Student: The target is an AcrR family transcriptional regulator from Novosphingobium, possibly just one domain: MARPLSVTDAQVLDATAAVLAELGPHELSISEIARRVGLSRAAITQRFGNLDDLKRRLMDRMVVEFETRMQAIVVEPGAAGLIRVAELLGTMIGKRERFTNFMYRYHTSIQDPILMVLEERRGEALRALIARAMPPIAIEKAAAVDAFMAHMTGSMMNWHTSQHPDAAEFLRERAIVWVRLARIPLDEAGL

The starting design is a 64-residue minibinder: NDKSEKLIVYFFLASMFVVDGDDGDDDVEEIEEYLKDFLKSGDDDDPDNKSFARYILAFLRLFS

Computed backbone of the complex, before any changes:
Amino acid sequence: MARPLSVTDAQVLDATAAVLAELGPHELSISEIARRVGLSRAAITQRFGNLDDLKRRLMDRMVVEFETRMQAIVVEPGAAGLIRVAELLGTMIGKRERFTNFMYRYHTSIQDPILMVLEERRGEALRALIARAMPPIAIEKAAAVDAFMAHMTGSMMNWHTSQHPDAAEFLRERAIVWVRLARIPLDEAGL
Amino acid sequence: NDKSEKLIVYFFLASMFVVDGDDGDDDVEEIEEYLKDFLKSGDDDDPDNKSFARYILAFLRLFS
């Protein structure tokens, strides 16, 4: 066939996101999406299924966007890169009250098969970032990445029960401890 | 860049609110206000950041 598709799947998903972002969930319908992209309801339904199927495709695209951006984060291998990852993690958990809410919702999320997949993909994206920051050390890289991630997770819990005001600074300090235990070169004057 | 990293942070947080759709959470309101202002600004020429911000806001509203 010489004629390409006039409207891509990405354009339909962008229109779906635009309806939600501009008008809210009550205005979300196959009819409104079809109108915005110039397709029939039948064309949307044939390509994407029902509205729930379209919502799942939107969720997948959002996770893909997150994965892409995580992969684009520039970190250098070594102590500086691992410390930067630790600081980013601290920024993600933010305030103490926010982390409390995160832990409640995380527990619920892992009990839902759909949300569990999102958690797995987020975890893999983070492991990939750590792997790019991880220099060669005495143990296999996958094991080193897993050990660093476990150390950061435990440090988040310790921060949460402490009186330390700043999660990012706390995790940065804990990453320095890990770097020293792993015998990764560290410039004491810069840290 | 700082805007891209902030959007990554906000996606991370937003995905945690999918399970419980109740509003009134100060964090949800903060994220929505930032994203609305980000989308209304004319100053960011990066269409990829605008697209990502729109998806995060859509995600929050999908399960509200």

How does it sit?

Tutor: Binder helix 1 lays hydrophobic side chains against the target's Phe66, Met92 and Phe102. Helix 3 covers target Ala17, Leu20, Met59 and Met62, while acidic residues on helix 2 pair with target Arg98. All the structures and binding outcomes we discuss come from a model, not from measurement.

Student: Can V9Y with F63I be regarded as beneficial for engaging the target?

Tutor: No, the pair is predicted to be inconsequential. Tyr9 keeps valine's packing on target Thr91 and Met92 and adds a hydrogen bond to Arg98, but Ile63 gives up the contact with target Met59. Gain and loss may cancel. The starting design remains the running best.

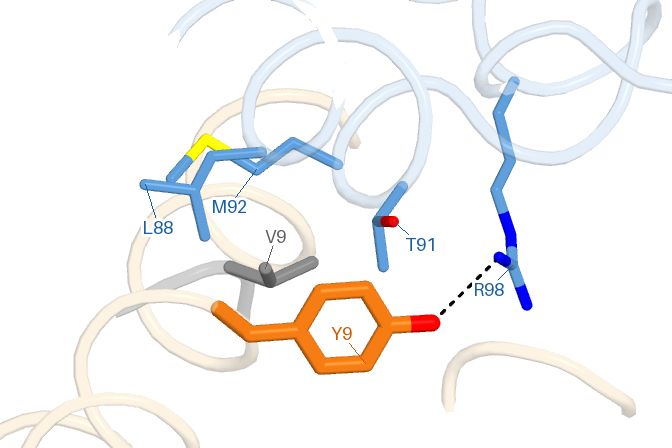
V9Y beside target Thr91, Met92 and Arg98, with the old side chain gray, the new one orange and target residues blue. Dashes in these pictures mark polar contacts in a single prediction; the description keeps to bonds found in a majority of the models.

Student: In what direction, if any, would F12W with F17I move binding?

Tutor: Upward, by prediction, making this the running best. Trp12 retains the target's Met92 and Arg122 and also reaches Phe66, whereas Ile17 only grazes target Arg105, where phenylalanine packs. The larger indole plausibly fills its site better, though neither mutation is tested alone.

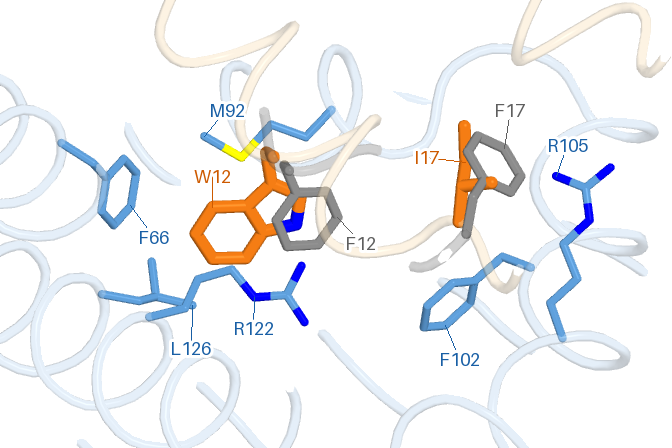
F12W and F17I with target Phe66, Met92, Arg105 and Arg122.

Student: If we make A58P and F59M, do we lose affinity?

Tutor: Yes, predicted affinity falls sharply, and the model cannot place the binder reliably. In the running best, Ala58 fits against target Ala17 and Leu20, and Phe59 against Met59 and Met62. Proline lacks the backbone NH that a helix relies on, so it may distort helix 3, but methionine could share the blame.

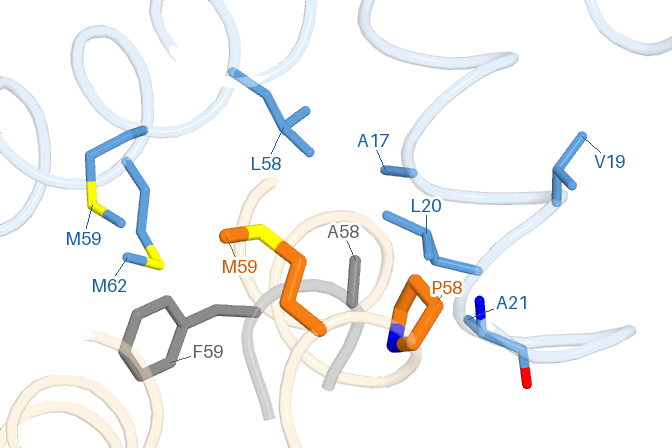
A58P and F59M laid onto the earlier design's pose, near target Ala17, Leu20, Met59 and Met62.

Student: Can S4W with F63R be considered beneficial?

Tutor: No, it is predicted to be detrimental. Trp4 trades serine's hydrogen bond with target Arg69 for packing on Ile73. Arg63 puts a charge beside the target's nonpolar Met59 and Leu115 and scarcely reaches either. Both are plausible costs.

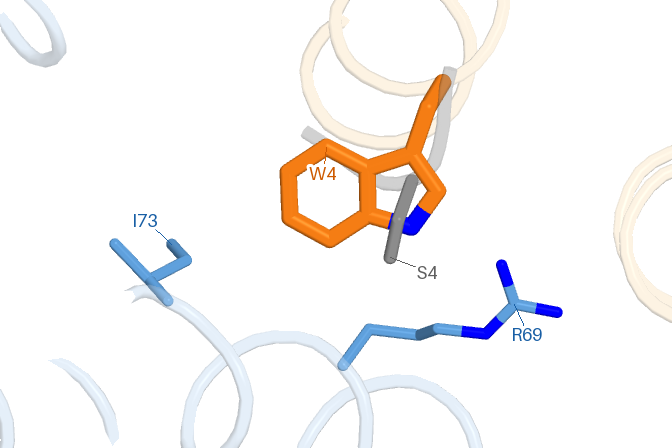
S4W with target Arg69 and Ile73.

Student: Which way, if any, would E5V with L62F move binding?

Tutor: Downward, in the prediction. Val5 forfeits glutamate's salt bridge with target Arg84 and merely brushes Leu88. Phe62 stays on target Lys55 but loses Leu20, so the rigid ring may fit less well than leucine.

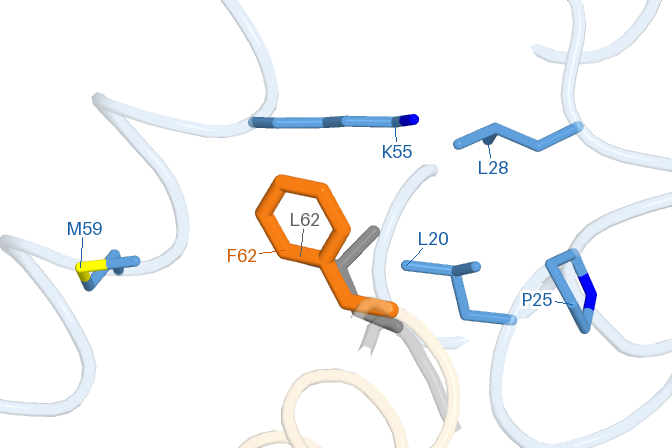
L62F with target Leu20, Lys55 and Met59.

Student: If we make D20G, do we lose affinity?

Tutor: No, the predicted gain is large, and this becomes the running best. Asp20 has no stable partner, and Gly20 only skims target Asn101, Phe102 and Arg105. Elsewhere, binder Met16 gains target Ile93 and Phe99, Ser15 switches from hydrogen bonding to packing on target Arg122, and Glu30 loses its salt bridge to target Arg98. Perhaps shedding an unpaired charge and freeing the backbone lets helix 1 seat more closely.

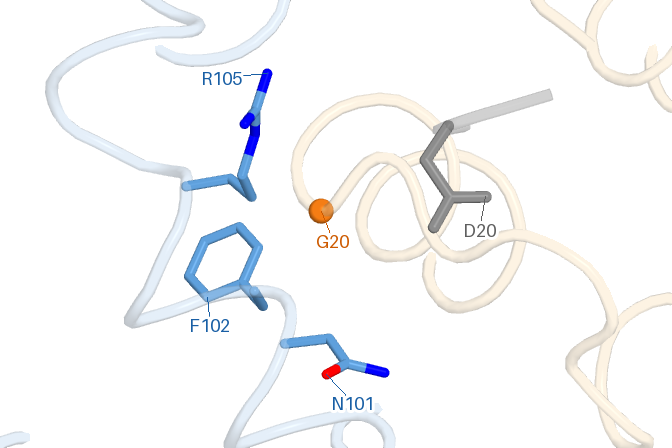
D20G, with the old binder laid onto the new pose, near target Asn101, Phe102 and Arg105.

Student: Can S4V be regarded as beneficial?

Tutor: No, the model finds it detrimental. Valine packs against target Arg69 but has no hydroxyl to hydrogen-bond with it, and binder Tyr55 loses its bond to target Arg61. Both replacements of Ser4 remove the Arg69 bond, which suggests that it matters.

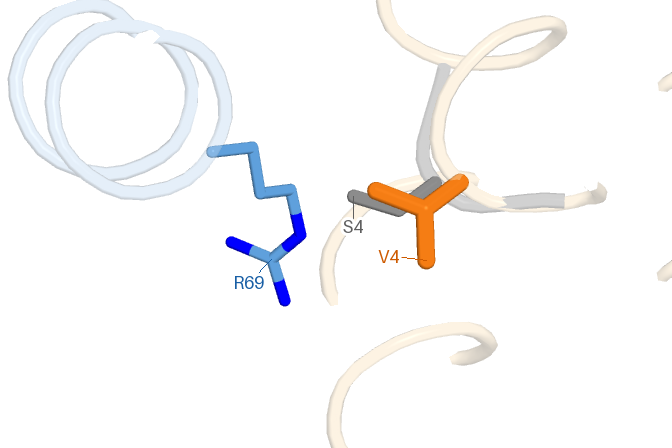
S4V with target Arg69.

Student: In what direction would L7I with L57V move binding, if at all?

Tutor: Steeply downward, as computed. Ile7 sits more firmly on target Arg69 than leucine does, and Val57 keeps target Ala21, but binder Phe59 and Phe63 both leave target Met59. The contacts hardly explain so large a drop. Both new residues are beta-branched, which may unsettle the helices.

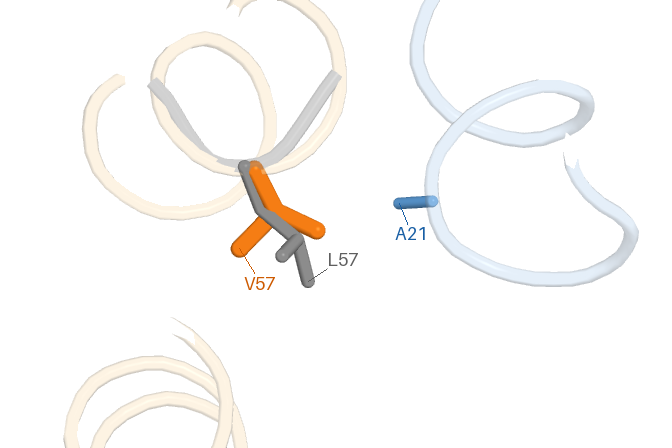
L57V with target Ala21.

Student: If we make A58L and F59A, does affinity suffer?

Tutor: Yes, it is predicted to fall heavily, with no trustworthy pose. Leucine may be too bulky for alanine's spot against target Ala17 and Leu20, while Ala59 removes the ring that lies on target Met59, Met62 and Leu118. Either could be responsible.

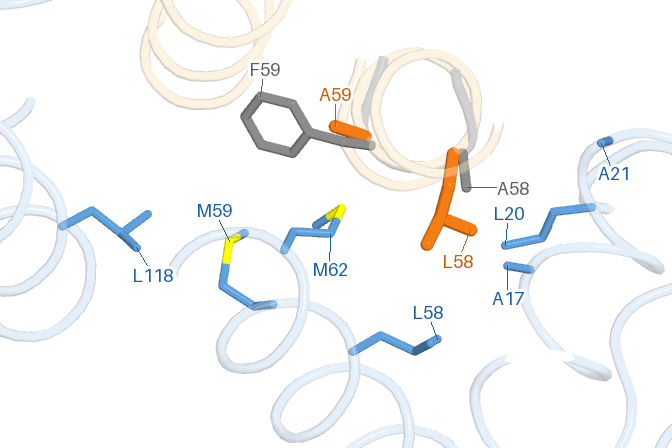
A58L and F59A with target Ala17, Leu20, Met59, Met62 and Leu118.

Student: Can V9T be called beneficial?

Tutor: No, it is inconsequential in the prediction, so the running best stands. Threonine keeps target Met92 but loses Thr91. It resembles valine in shape, and this position seems tolerant of a hydroxyl.

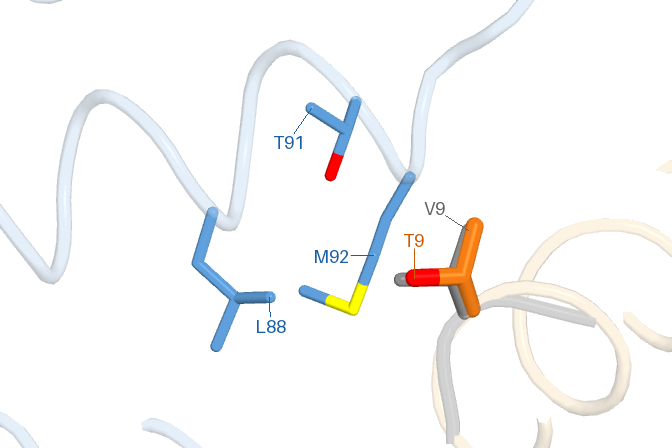
V9T with target Thr91 and Met92.

Student: Which way, if any, would F52N move binding?

Tutor: Far downward, by prediction, leaving no dependable pose. Phe52 rests on target Glu65, Phe66 and Arg69. Small, polar asparagine cannot supply that broad nonpolar face, and since it is the only mutation here, the ring looks like an anchor.

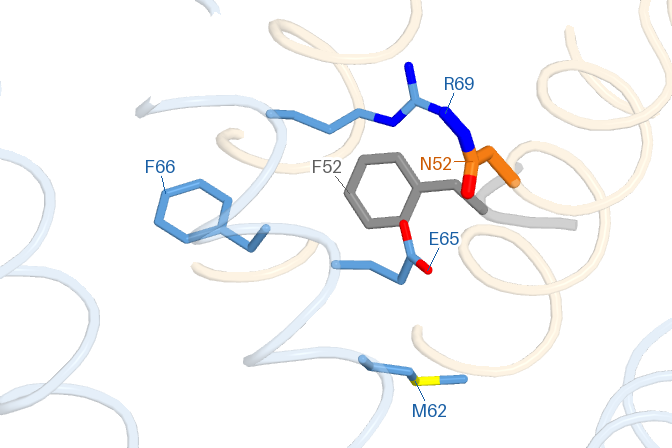
F52N with target Met62, Glu65, Phe66 and Arg69.

Student: If we make L13I and R61K, do we lose affinity?

Tutor: No, we are predicted to gain it, and both enter the running best. Ile13 keeps leucine's partners, target Met92 and Arg98. Lys61 packs on target Leu20, giving up arginine's contact with Ala21 and its hydrogen bonds to the backbone of both. Binder Tyr55 also shifts toward target Glu65. These contacts offer no clear reason for the gain, and neither mutation can take sole credit.

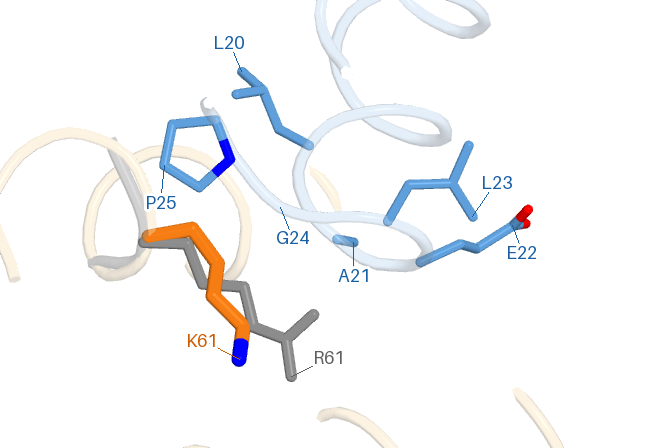
R61K with target Leu20 and Ala21.

Student: Can V19I with S51T be regarded as beneficial?

Tutor: No, the modelled effect is negligible, so neither is kept. Ile19 reproduces valine's contacts with target Phe102, Tyr106, Ser109 and Glu119, so its extra carbon finds no new partner. Thr51 loses serine's hydrogen bond to target Asp14, apparently at little cost.

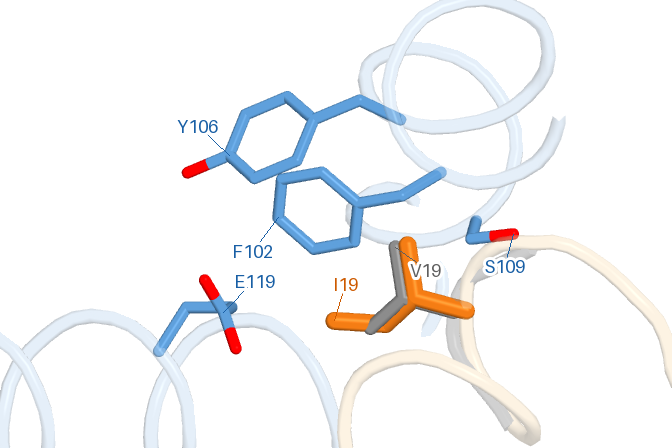
V19I with target Phe102, Tyr106, Ser109 and Glu119.

Student: In what direction, if any, would M16D with F59L move binding?

Tutor: Neither; predicted binding stays about level, and the running best holds. Asp16 loses methionine's packing on target Ile93 and Phe99 but forms a salt bridge with Arg122, which may compensate. Leu59 only lightly touches phenylalanine's partners, target Met59, Met62 and Leu118.

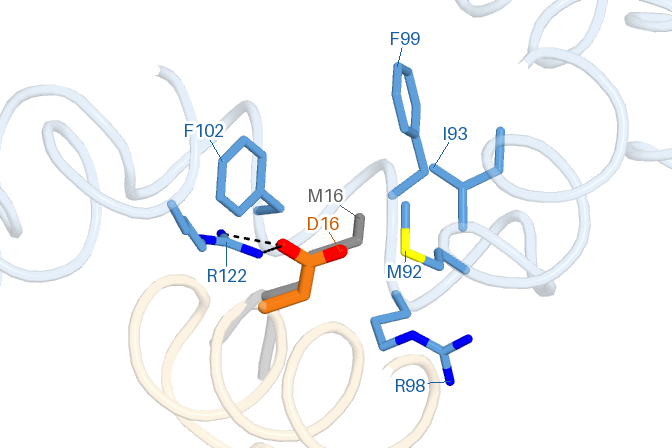
M16D with target Ile93, Phe99, Phe102 and Arg122.

Student: If we make D48E and R54T, do we lose affinity?

Tutor: No, predicted affinity is roughly kept, with no gain to carry forward. Glu48 preserves the hydrogen bond to target Arg69 through its backbone, though its charge approaches the similarly negative target Glu65. Thr54 keeps target Ala17 and loses Ala18. Neither original side chain seems critical.

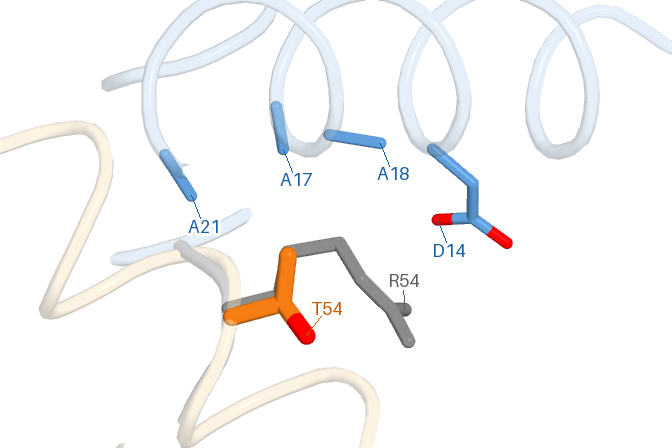
R54T with target Ala17 and Ala18.

Student: Can D27E with F59L be considered beneficial?

Tutor: No, it is computed to be inconsequential and is not adopted. Asp27 forms salt bridges with target Lys95 and Arg98, whereas the longer Glu27 keeps only the one to Arg98. Leu59 packs on target Met59 alone. Leucine is again tolerated there, so an aromatic ring appears optional.

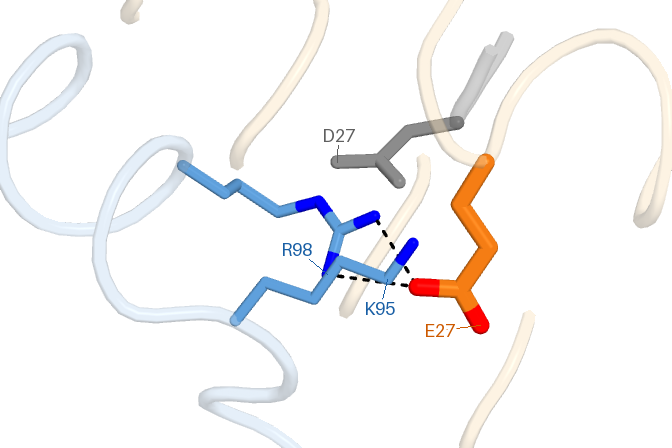
D27E with target Lys95 and Arg98.

Student: Which way, if any, would Y55A with F63Y move binding?

Tutor: It stays about put in the prediction, and the running best is unchanged. Tyr55 hydrogen-bonds to target Asp14 and spans Ala17, Leu58, Arg61, Met62 and Glu65; alanine keeps only Met62. Tyr63 retains target Leu115 and adds a hydrogen bond to Asp112, while binder Asp22 and Asp25 pick up target Asn101 and Arg98. These gains may offset the loss, or Tyr55 may matter less than its footprint suggests.

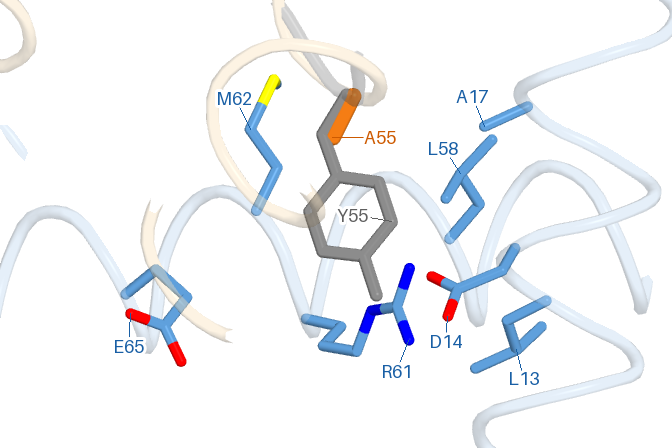
Y55A with target Asp14, Ala17, Leu58, Arg61, Met62 and Glu65.

Student: Which design is best overall?

Tutor: The one carrying F12W, L13I, F17I, D20G and R61K. It has a confidently modelled interface and is predicted to bind far better than the start: NDKSEKLIVYFWIASMIVVGGDDGDDDVEEIEEYLKDFLKSGDDDDPDNKSFARYILAFLKLFS

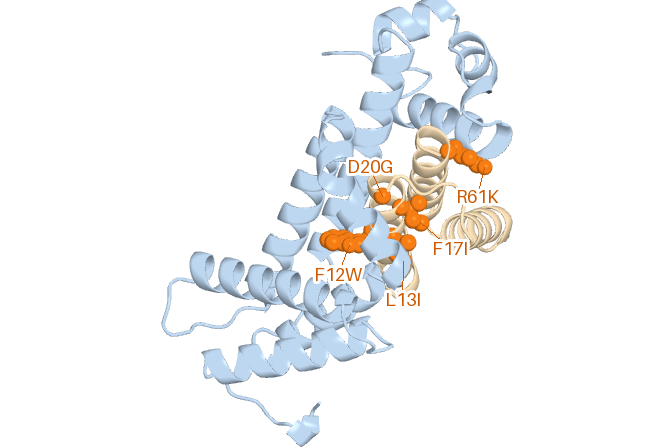
The whole final complex, with the target pale blue, the binder pale orange and side chains that differ from the start as orange spheres.

Student: So what does this target want from a binder?

Tutor: The predictions favor two closely seated, largely hydrophobic helices. On helix 1, they favor Trp12 against the target's Phe66, Met92 and Arg122, although it arrives together with Ile17. Glycine in place of Asp20 is the clearest single gain. Ser4 should keep its hydrogen bond to target Arg69, and Glu5 is probably best left paired with target Arg84.

On helix 3, they favor the Phe52 ring on target Glu65, Phe66 and Arg69. Less certainly, since the mutations are paired, they favor a small residue at 58, a sizeable hydrophobe such as phenylalanine or leucine at 59, leucine at 62, and Lys61 together with Ile13. Binder positions 9, 16, 19, 27, 48, 51, 54 and 55 appear more forgiving, though mostly in pairs.

They argue against a small polar residue at 52, nonpolar replacements at 4, proline or bulk at 58 alongside a changed 59, and beta-branching at 7 and 57 together.